Student: The target is DNA polymerase III subunit chi: MSSNTDSRPEGRHWFYLLPQDTESARLLYAARLTDKAWRQGDRICLVCNPGEQVEALDTMLWQFSPESFLPHRQLASSNEPCPERIGLFAGNPAPEDWDTVIVLGETLPADADRFQRLALIANSNPQTLNQARAHFRQLRELGIEARVHDARRGAQRG

The starting minibinder is: MFEELVKGLPKNVKSDEDLNFFIFIFKKNAHKFIYKRGLGDESRRFLEEAREEMVKKSEGLEGDEFKKLVDEFKKEIKDWVDSL

Predicted complex (target, then binder):
């Protein structure tokens, strides 16, 4: 992250706009957010599509930095215990179990207005951006105004 | 117990790339070991710190110099496992 990321901004919910158009760049950003939150003691759920996305995310969390150790598991149900504090889930996480929820998949999880912190991650890929914009509007309809972090402007300026 | 942690690790580490693959496998083995055995945060921290120190010591090493580093790492892990 090349923009003003040294201080954690106030606010509970975030919409991140990345300059790249690849899924790997989006997953890398999610891994870095997870690392920061996990080091602070958070329980993090990454909500993802089953199959290719969850497997790519699993690999990214193990590989993205040789200095990091982010224990995690793929959850089979919302009831499954997650002692690692990092869970990858293709369903609807229980809001009370997680401090941070990162939405990477096609579906905004149920009860989205009950989560403590949500992160939506979009990039320049049109389908991903449209997906994230739809989630942003769904949150707004629930009374939630996520803050926007537009890294595309920082990346464009160098 | 030690065999679980070293399962599948490359036998010959001679470059940073070899070490990165070694680390990738070791992280997965360590995770399985910790949670299969119900070990707590102290054990996790030990394995993390041991790995971080090995990476730090790997700076500037070339070729056969990695062998001693990896052998020392494995000995440290075995001694720790034997103390559990």
């Amino acid at each position: 992250m090349s923009s003003n990321t040294d201080s954690r901004p106030e606010g509970r919910h975030w919409f991140y706009l990345l300059p790249q158009d690849t899924e790997s760049a989006r997953l890398l950003y999610a891994a870095r957010l997870t690392d920061k939150a996990w080091r602070q003691g958070d329980r993090i759920c990454l909500v993802c599509n089953p199959g290719e996305q969850v497997e790519a995310l699993d690999t990214m969390l193990w590989q993205f930095s040789p200095e990091s150790f982010l224990p995690h598991r793929q959850l089979a149900s919302s009831n499954e215990p997650c002692p690692e504090r990092i869970g990858l889930f293709a369903g609807n996480p229980a809001p009370e179990d997680w401090d941070t929820v990162i939405v990477l998949g096609e579906t905004l999880p149920a009860d989205a207005d009950r989560f403590q912190r949500l992160a939506l991650i979009a990039n320049s890929n049109p389908q991903t951006l449209n997906q994230a914009r739809a989630h942003f509007r769904q949150l707004r309809e629930l009374g939630i105004e996520a803050r926007v972090h537009d890294a595309r402007r920082g990346a464009q300026r160098g | 117990m030690f065999e679980e942690l070293v399962k599948g690790l490359p036998k010959n580490v001679k470059s940073d790339e070899d070490l990165n693959f070694f680390i990738f496998i070791f992280k997965k083995n360590a995770h399985k070991f910790i949670y299969k055995r119900g070990l707590g945060d102290e054990s996790r921290r030990f394995l993390e710190e041991a790995r971080e120190e090995m990476v730090k010591k790997s700076e500037g090493l070339e070729g056969d110099e990695f062998k001693k580093l990896v052998d020392e790492f494995k000995k440290e892990i075995k001694d720790w496992v034997d103390s559990l």

Tutor: All structures here are modelled, and the binding outcomes are predicted from them rather than measured.

Student: Does Asn20→Phe + Glu48→Asn in the binder cost us anything in binding?

Tutor: Yes, predicted binding falls. Helix 2 gains an aromatic ring and helix 3 loses a negative charge, but neither this variant nor the start docks reliably, so contacts can't say why.

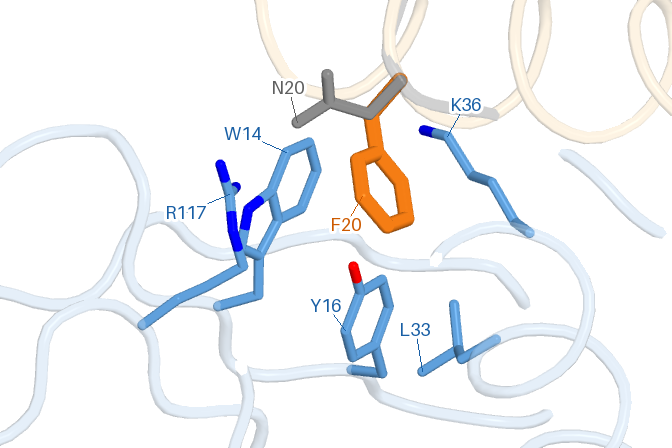
Asn20→Phe, with the old side chain gray, the new one orange, and target residues including Trp14, Tyr16 and Leu33 blue. The close-ups each come from a single predicted structure, whose polar contacts are dashed; the discussion ignores those that don't recur across predictions.

Student: Is the His31→Tyr variant predicted to be the better binder?

Tutor: No, predicted worse. This puts a larger ring on helix 2, again with no trustworthy placement to interpret.

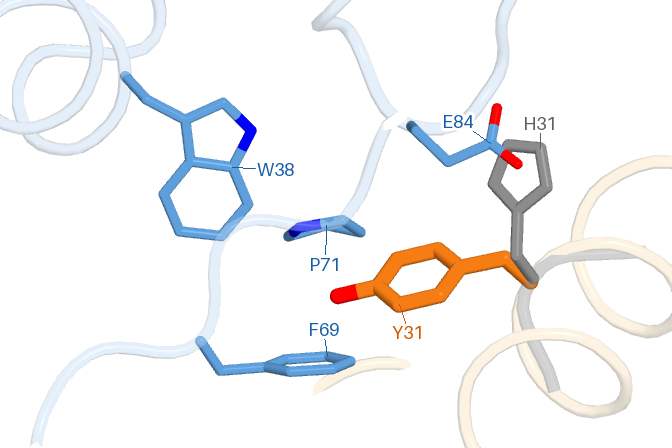
His31→Tyr with target Trp38, Phe69, Pro71 and Glu84.

Student: Suppose someone swaps in Asn20→Lys + Tyr35→Arg. Is that an upgrade?

Tutor: No, a predicted downgrade. Helix 2 takes on two positive charges, whose effects can't be separated.

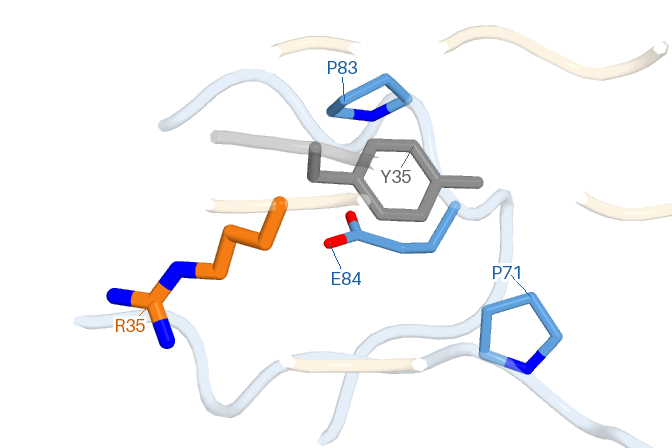
Tyr35→Arg with target Pro71, Pro83 and Glu84.

Student: Should Ile23→Val + Tyr35→Arg be avoided?

Tutor: Not necessarily; it's predicted to be about neutral. The binding geometry stays uncertain, and the start remains the working design.

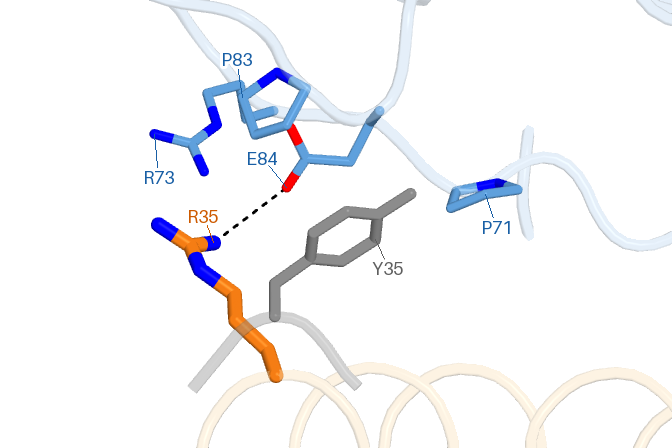
Tyr35→Arg with target Pro71, Arg73, Pro83 and Glu84.

Student: Choose one label for Leu47→Ile + Glu52→Lys: beneficial, detrimental, or neutral.

Tutor: Beneficial, by prediction, and both helix 3 mutations enter the working design. Ile47 has no consistent target contact here, while Lys52 grazes target Glu67. Replacing a negative charge with a positive one near that glutamate may help, but neither mutation is tested alone.

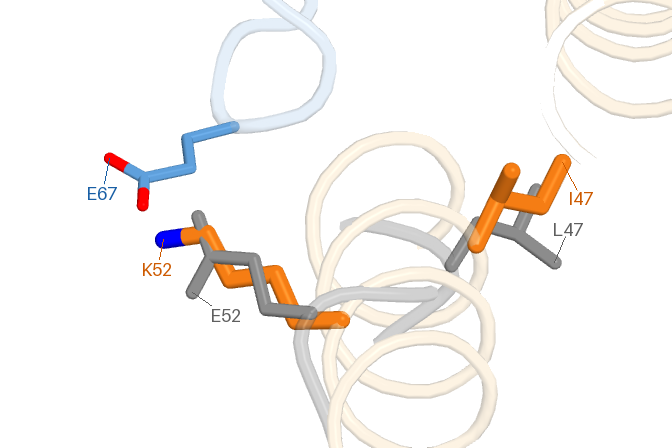
Leu47→Ile + Glu52→Lys with target Glu67.

Student: Is Lys28→Met likely to make the binder stickier?

Tutor: No, it's predicted to be far less sticky. Lys28, on helix 2, rests against target Trp62, and with methionine the binder finds no convincing placement. Perhaps the aromatic ring favors a nearby positive charge, which methionine lacks.

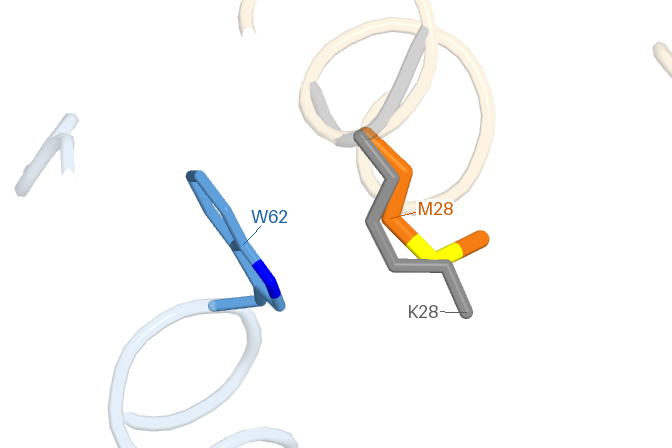
Lys28→Met with target Trp62.

Student: Does Tyr35→Arg + Asp41→Glu cost us any binding?

Tutor: Yes, predicted binding weakens. Tyr35 lies against target Pro83, whereas arginine brings its charge close to target Arg73, suggesting repulsion. Position 41, on helix 3, makes no steady contact either way. Binder Ile23 picks up target Pro66, apparently without compensating.

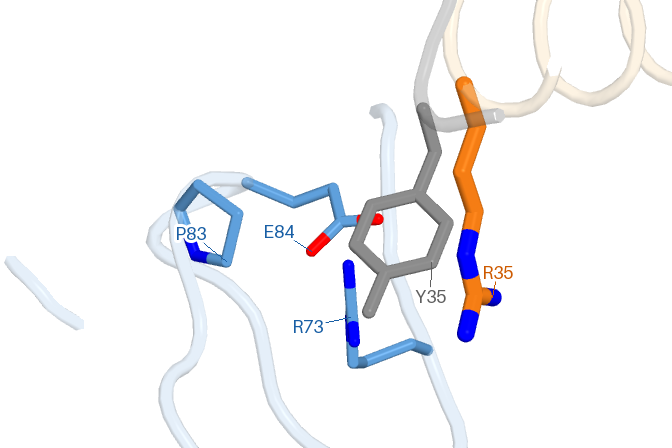
Tyr35→Arg with target Arg73, Pro83 and Glu84.

Student: Is the Arg44→Asn variant predicted to be the better binder?

Tutor: Yes, predicted better, so it becomes the working design. On helix 3, Arg44 only brushes target Phe69 and Pro71, while the shorter asparagine settles against Phe69. Binder Ala30 and Ile34 now meet that ring too, and Ile23 reaches target Pro66. Removing a long, charged side chain plausibly lets both helices close around Phe69.

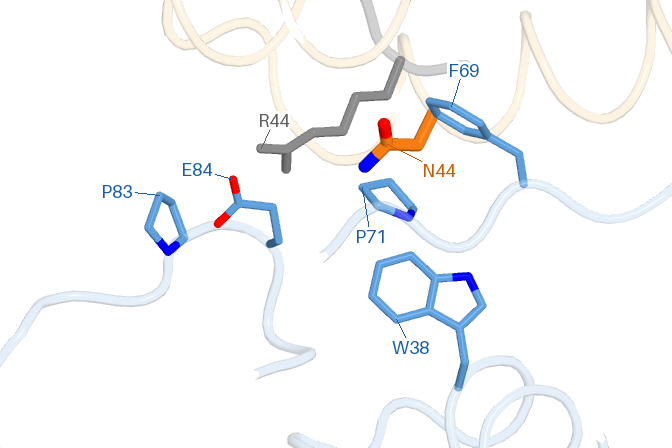
Arg44→Asn with target residues including Trp38, Phe69 and Pro71.

Student: Suppose someone swaps in Arg51→Glu. Would that be an upgrade?

Tutor: No, a large predicted downgrade. From helix 3, Arg51 hydrogen-bonds to the backbone of target Pro66, Glu67 and Ser68 and leans on Phe69. With glutamate, docking becomes uncertain, possibly because its negative charge repels Glu67.

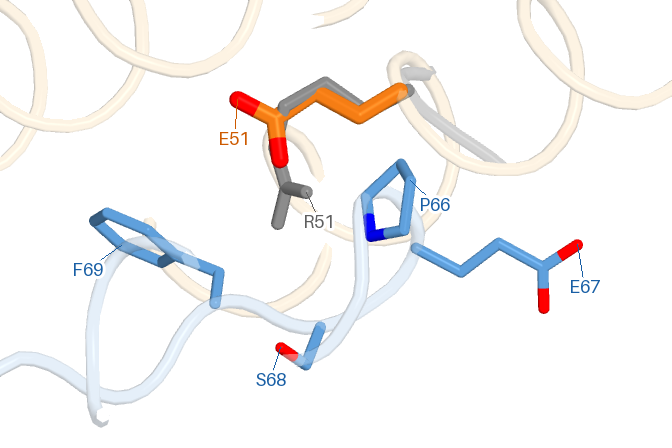
Arg51→Glu with target Pro66, Glu67, Ser68 and Phe69.

Student: Should Tyr35→Arg + Val55→Lys be avoided?

Tutor: Yes, predicted binding drops sharply. Tyrosine's packing against target Pro71, Pro83 and Glu84 gives way to arginine near the like-charged Arg73. On helix 3, Lys55 keeps valine's contacts with target Pro66 and Glu67, but binder Arg51 loses its hydrogen bond to Glu67. Either mutation could contribute.

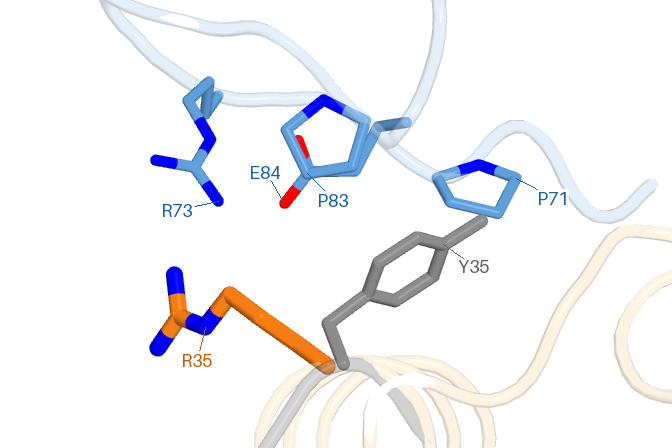
Tyr35→Arg with target Pro71, Arg73, Pro83 and Glu84.

Student: Choose one label for Lys27→Thr: beneficial, detrimental, or neutral.

Tutor: Strongly detrimental, in the prediction. Lys27 extends from helix 2, lies against target Trp62 and Phe69, and hydrogen-bonds to the backbone of Trp62, Ser65 and Ser68. The threonine variant has no reliable placement. Lysine seems to suit this spot twice over: its hydrocarbon stem covers the rings, and its charged tip reaches backbone carbonyls.

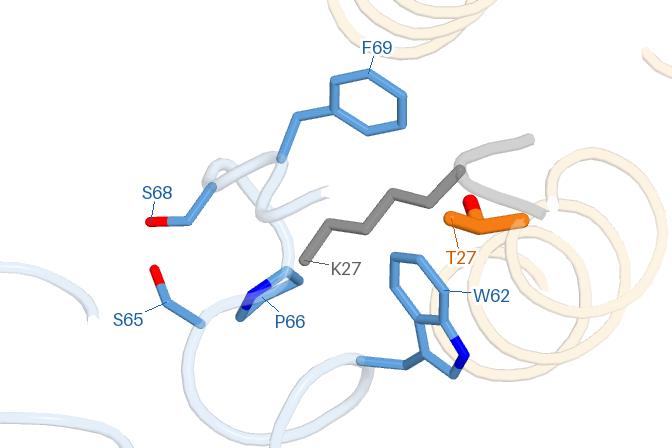
Lys27→Thr with target Trp62, Ser65, Pro66, Ser68 and Phe69.

Student: Is Lys27→Gly + Tyr35→Phe likely to make the binder stickier?

Tutor: No, it's expected to be much less sticky. Glycine loses lysine's hydrogen bonds and scarcely reaches target Trp62 and Phe69, while Phe35 retains tyrosine's packing partners. Elsewhere, binder Glu48 gains contact with Phe69, and Arg51 loses its bond to target Glu67. The missing lysine is the likelier cause, given the threonine result, though this pair can't prove it.

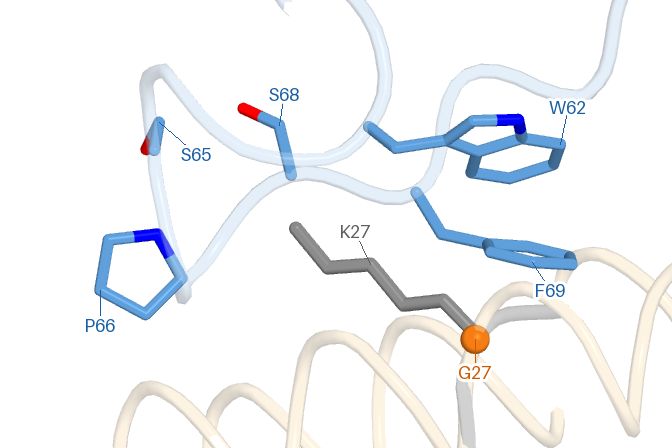
Lys27→Gly with target Trp62, Ser65, Pro66, Ser68 and Phe69.

Student: Does Lys27→Trp + Lys28→Glu cost us anything?

Tutor: Yes, a great deal of predicted binding. Both lysines flanking target Trp62 are gone, and no dependable docking remains. Tryptophan probably can't reproduce Lys27's backbone bonds, and glutamate reverses the charge beside the target's ring, but their shares are unknown.

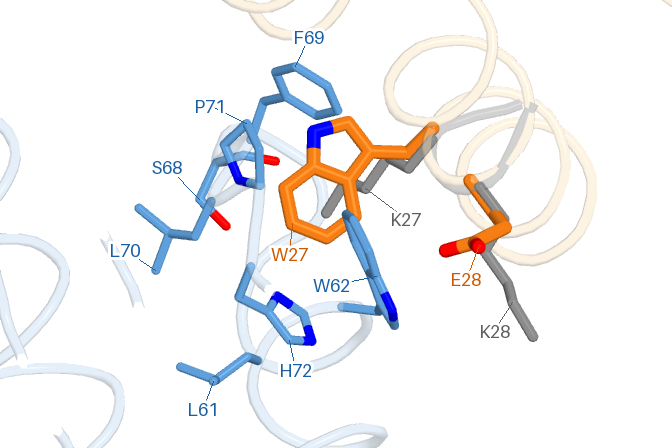
Lys27→Trp + Lys28→Glu with target residues including Trp62, Ser68 and Phe69.

Student: Is the Arg51→Ile variant predicted to be the better binder?

Tutor: Yes, predicted far better, and it becomes the working design. Isoleucine gives up arginine's backbone hydrogen bonds and only skims target Pro66 and Glu67, so its own contacts don't explain the gain.

Helix 2, however, engages further: Phe24 meets target Thr59, Lys27 adds a hydrogen bond to the Pro66 backbone, and His31 presses against target Phe69. Meanwhile, binder Asp41 loses a salt bridge with target Arg85, and Val55 leaves Pro66. A compact, uncharged residue may let the binder seat differently, without the repulsion suspected for glutamate.

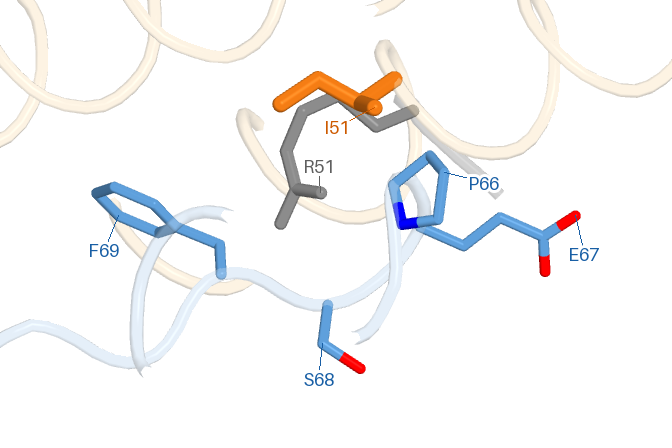
Arg51→Ile with target Pro66, Glu67, Ser68 and Phe69.

Student: Suppose someone swaps in Glu48→Asp. Is that an upgrade?

Tutor: No, a steep predicted downgrade. Glu48, on helix 3, forms a salt bridge with target Arg39, and both contacts Phe69 and hydrogen-bonds to its backbone. Aspartate keeps the charge, yet the binder no longer docks reliably. Being one carbon shorter, it may fail to reach both partners.

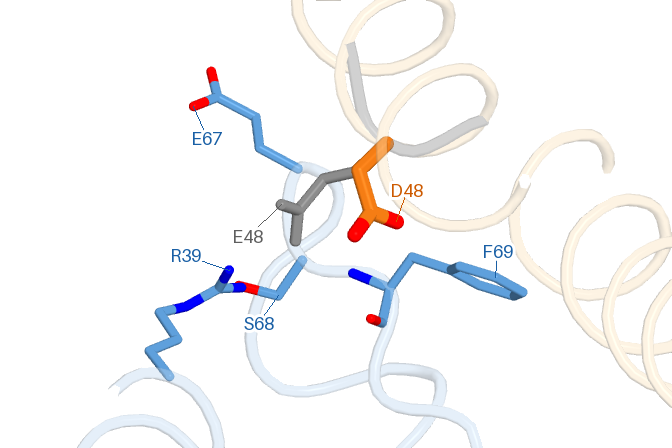
Glu48→Asp with target Arg39, Glu67, Ser68 and Phe69.

Student: Which design ranks best overall?

Tutor: The one carrying Arg44→Asn + Leu47→Ile + Arg51→Ile + Glu52→Lys. It is predicted to bind far better than the start, with a confidently modelled interface.

Its sequence is: MFEELVKGLPKNVKSDEDLNFFIFIFKKNAHKFIYKRGLGDESNRFIEEAIKEMVKKSEGLEGDEFKKLVDEFKKEIKDWVDSL

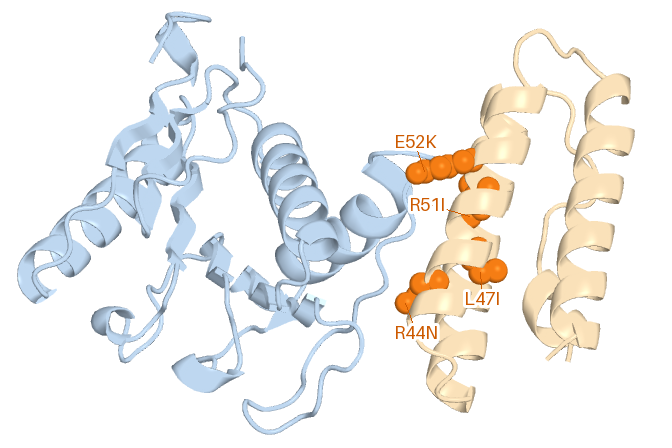
The final complex, with the target pale blue, the binder pale orange and side chains that differ from the start as orange spheres.

Student: What does this target want from a binder?

Tutor: The predictions favor two helices gripping target Trp62 and the loop around Phe69. The strongest evidence is for three binder residues: Lys27, long and positive, to reach the loop's backbone; Lys28 against Trp62; and a full-length glutamate at 48 for target Arg39.

Rings at binder positions 24, 31 and 35 provide further packing, while Ala30, Ile34, Asn44 and Ile47 surround Phe69. Ile23 meets target Pro66, and Lys52 and Val55 sit against target Glu67.

The predictions also favor shorter, uncharged side chains over arginine at 44 and 51, even at the price of hydrogen bonds. They argue against replacing Lys27 or Lys28, shortening Glu48 or placing a negative charge at 51. Arginine at 35, near target Arg73, looks unhelpful too, though it appears only alongside other mutations.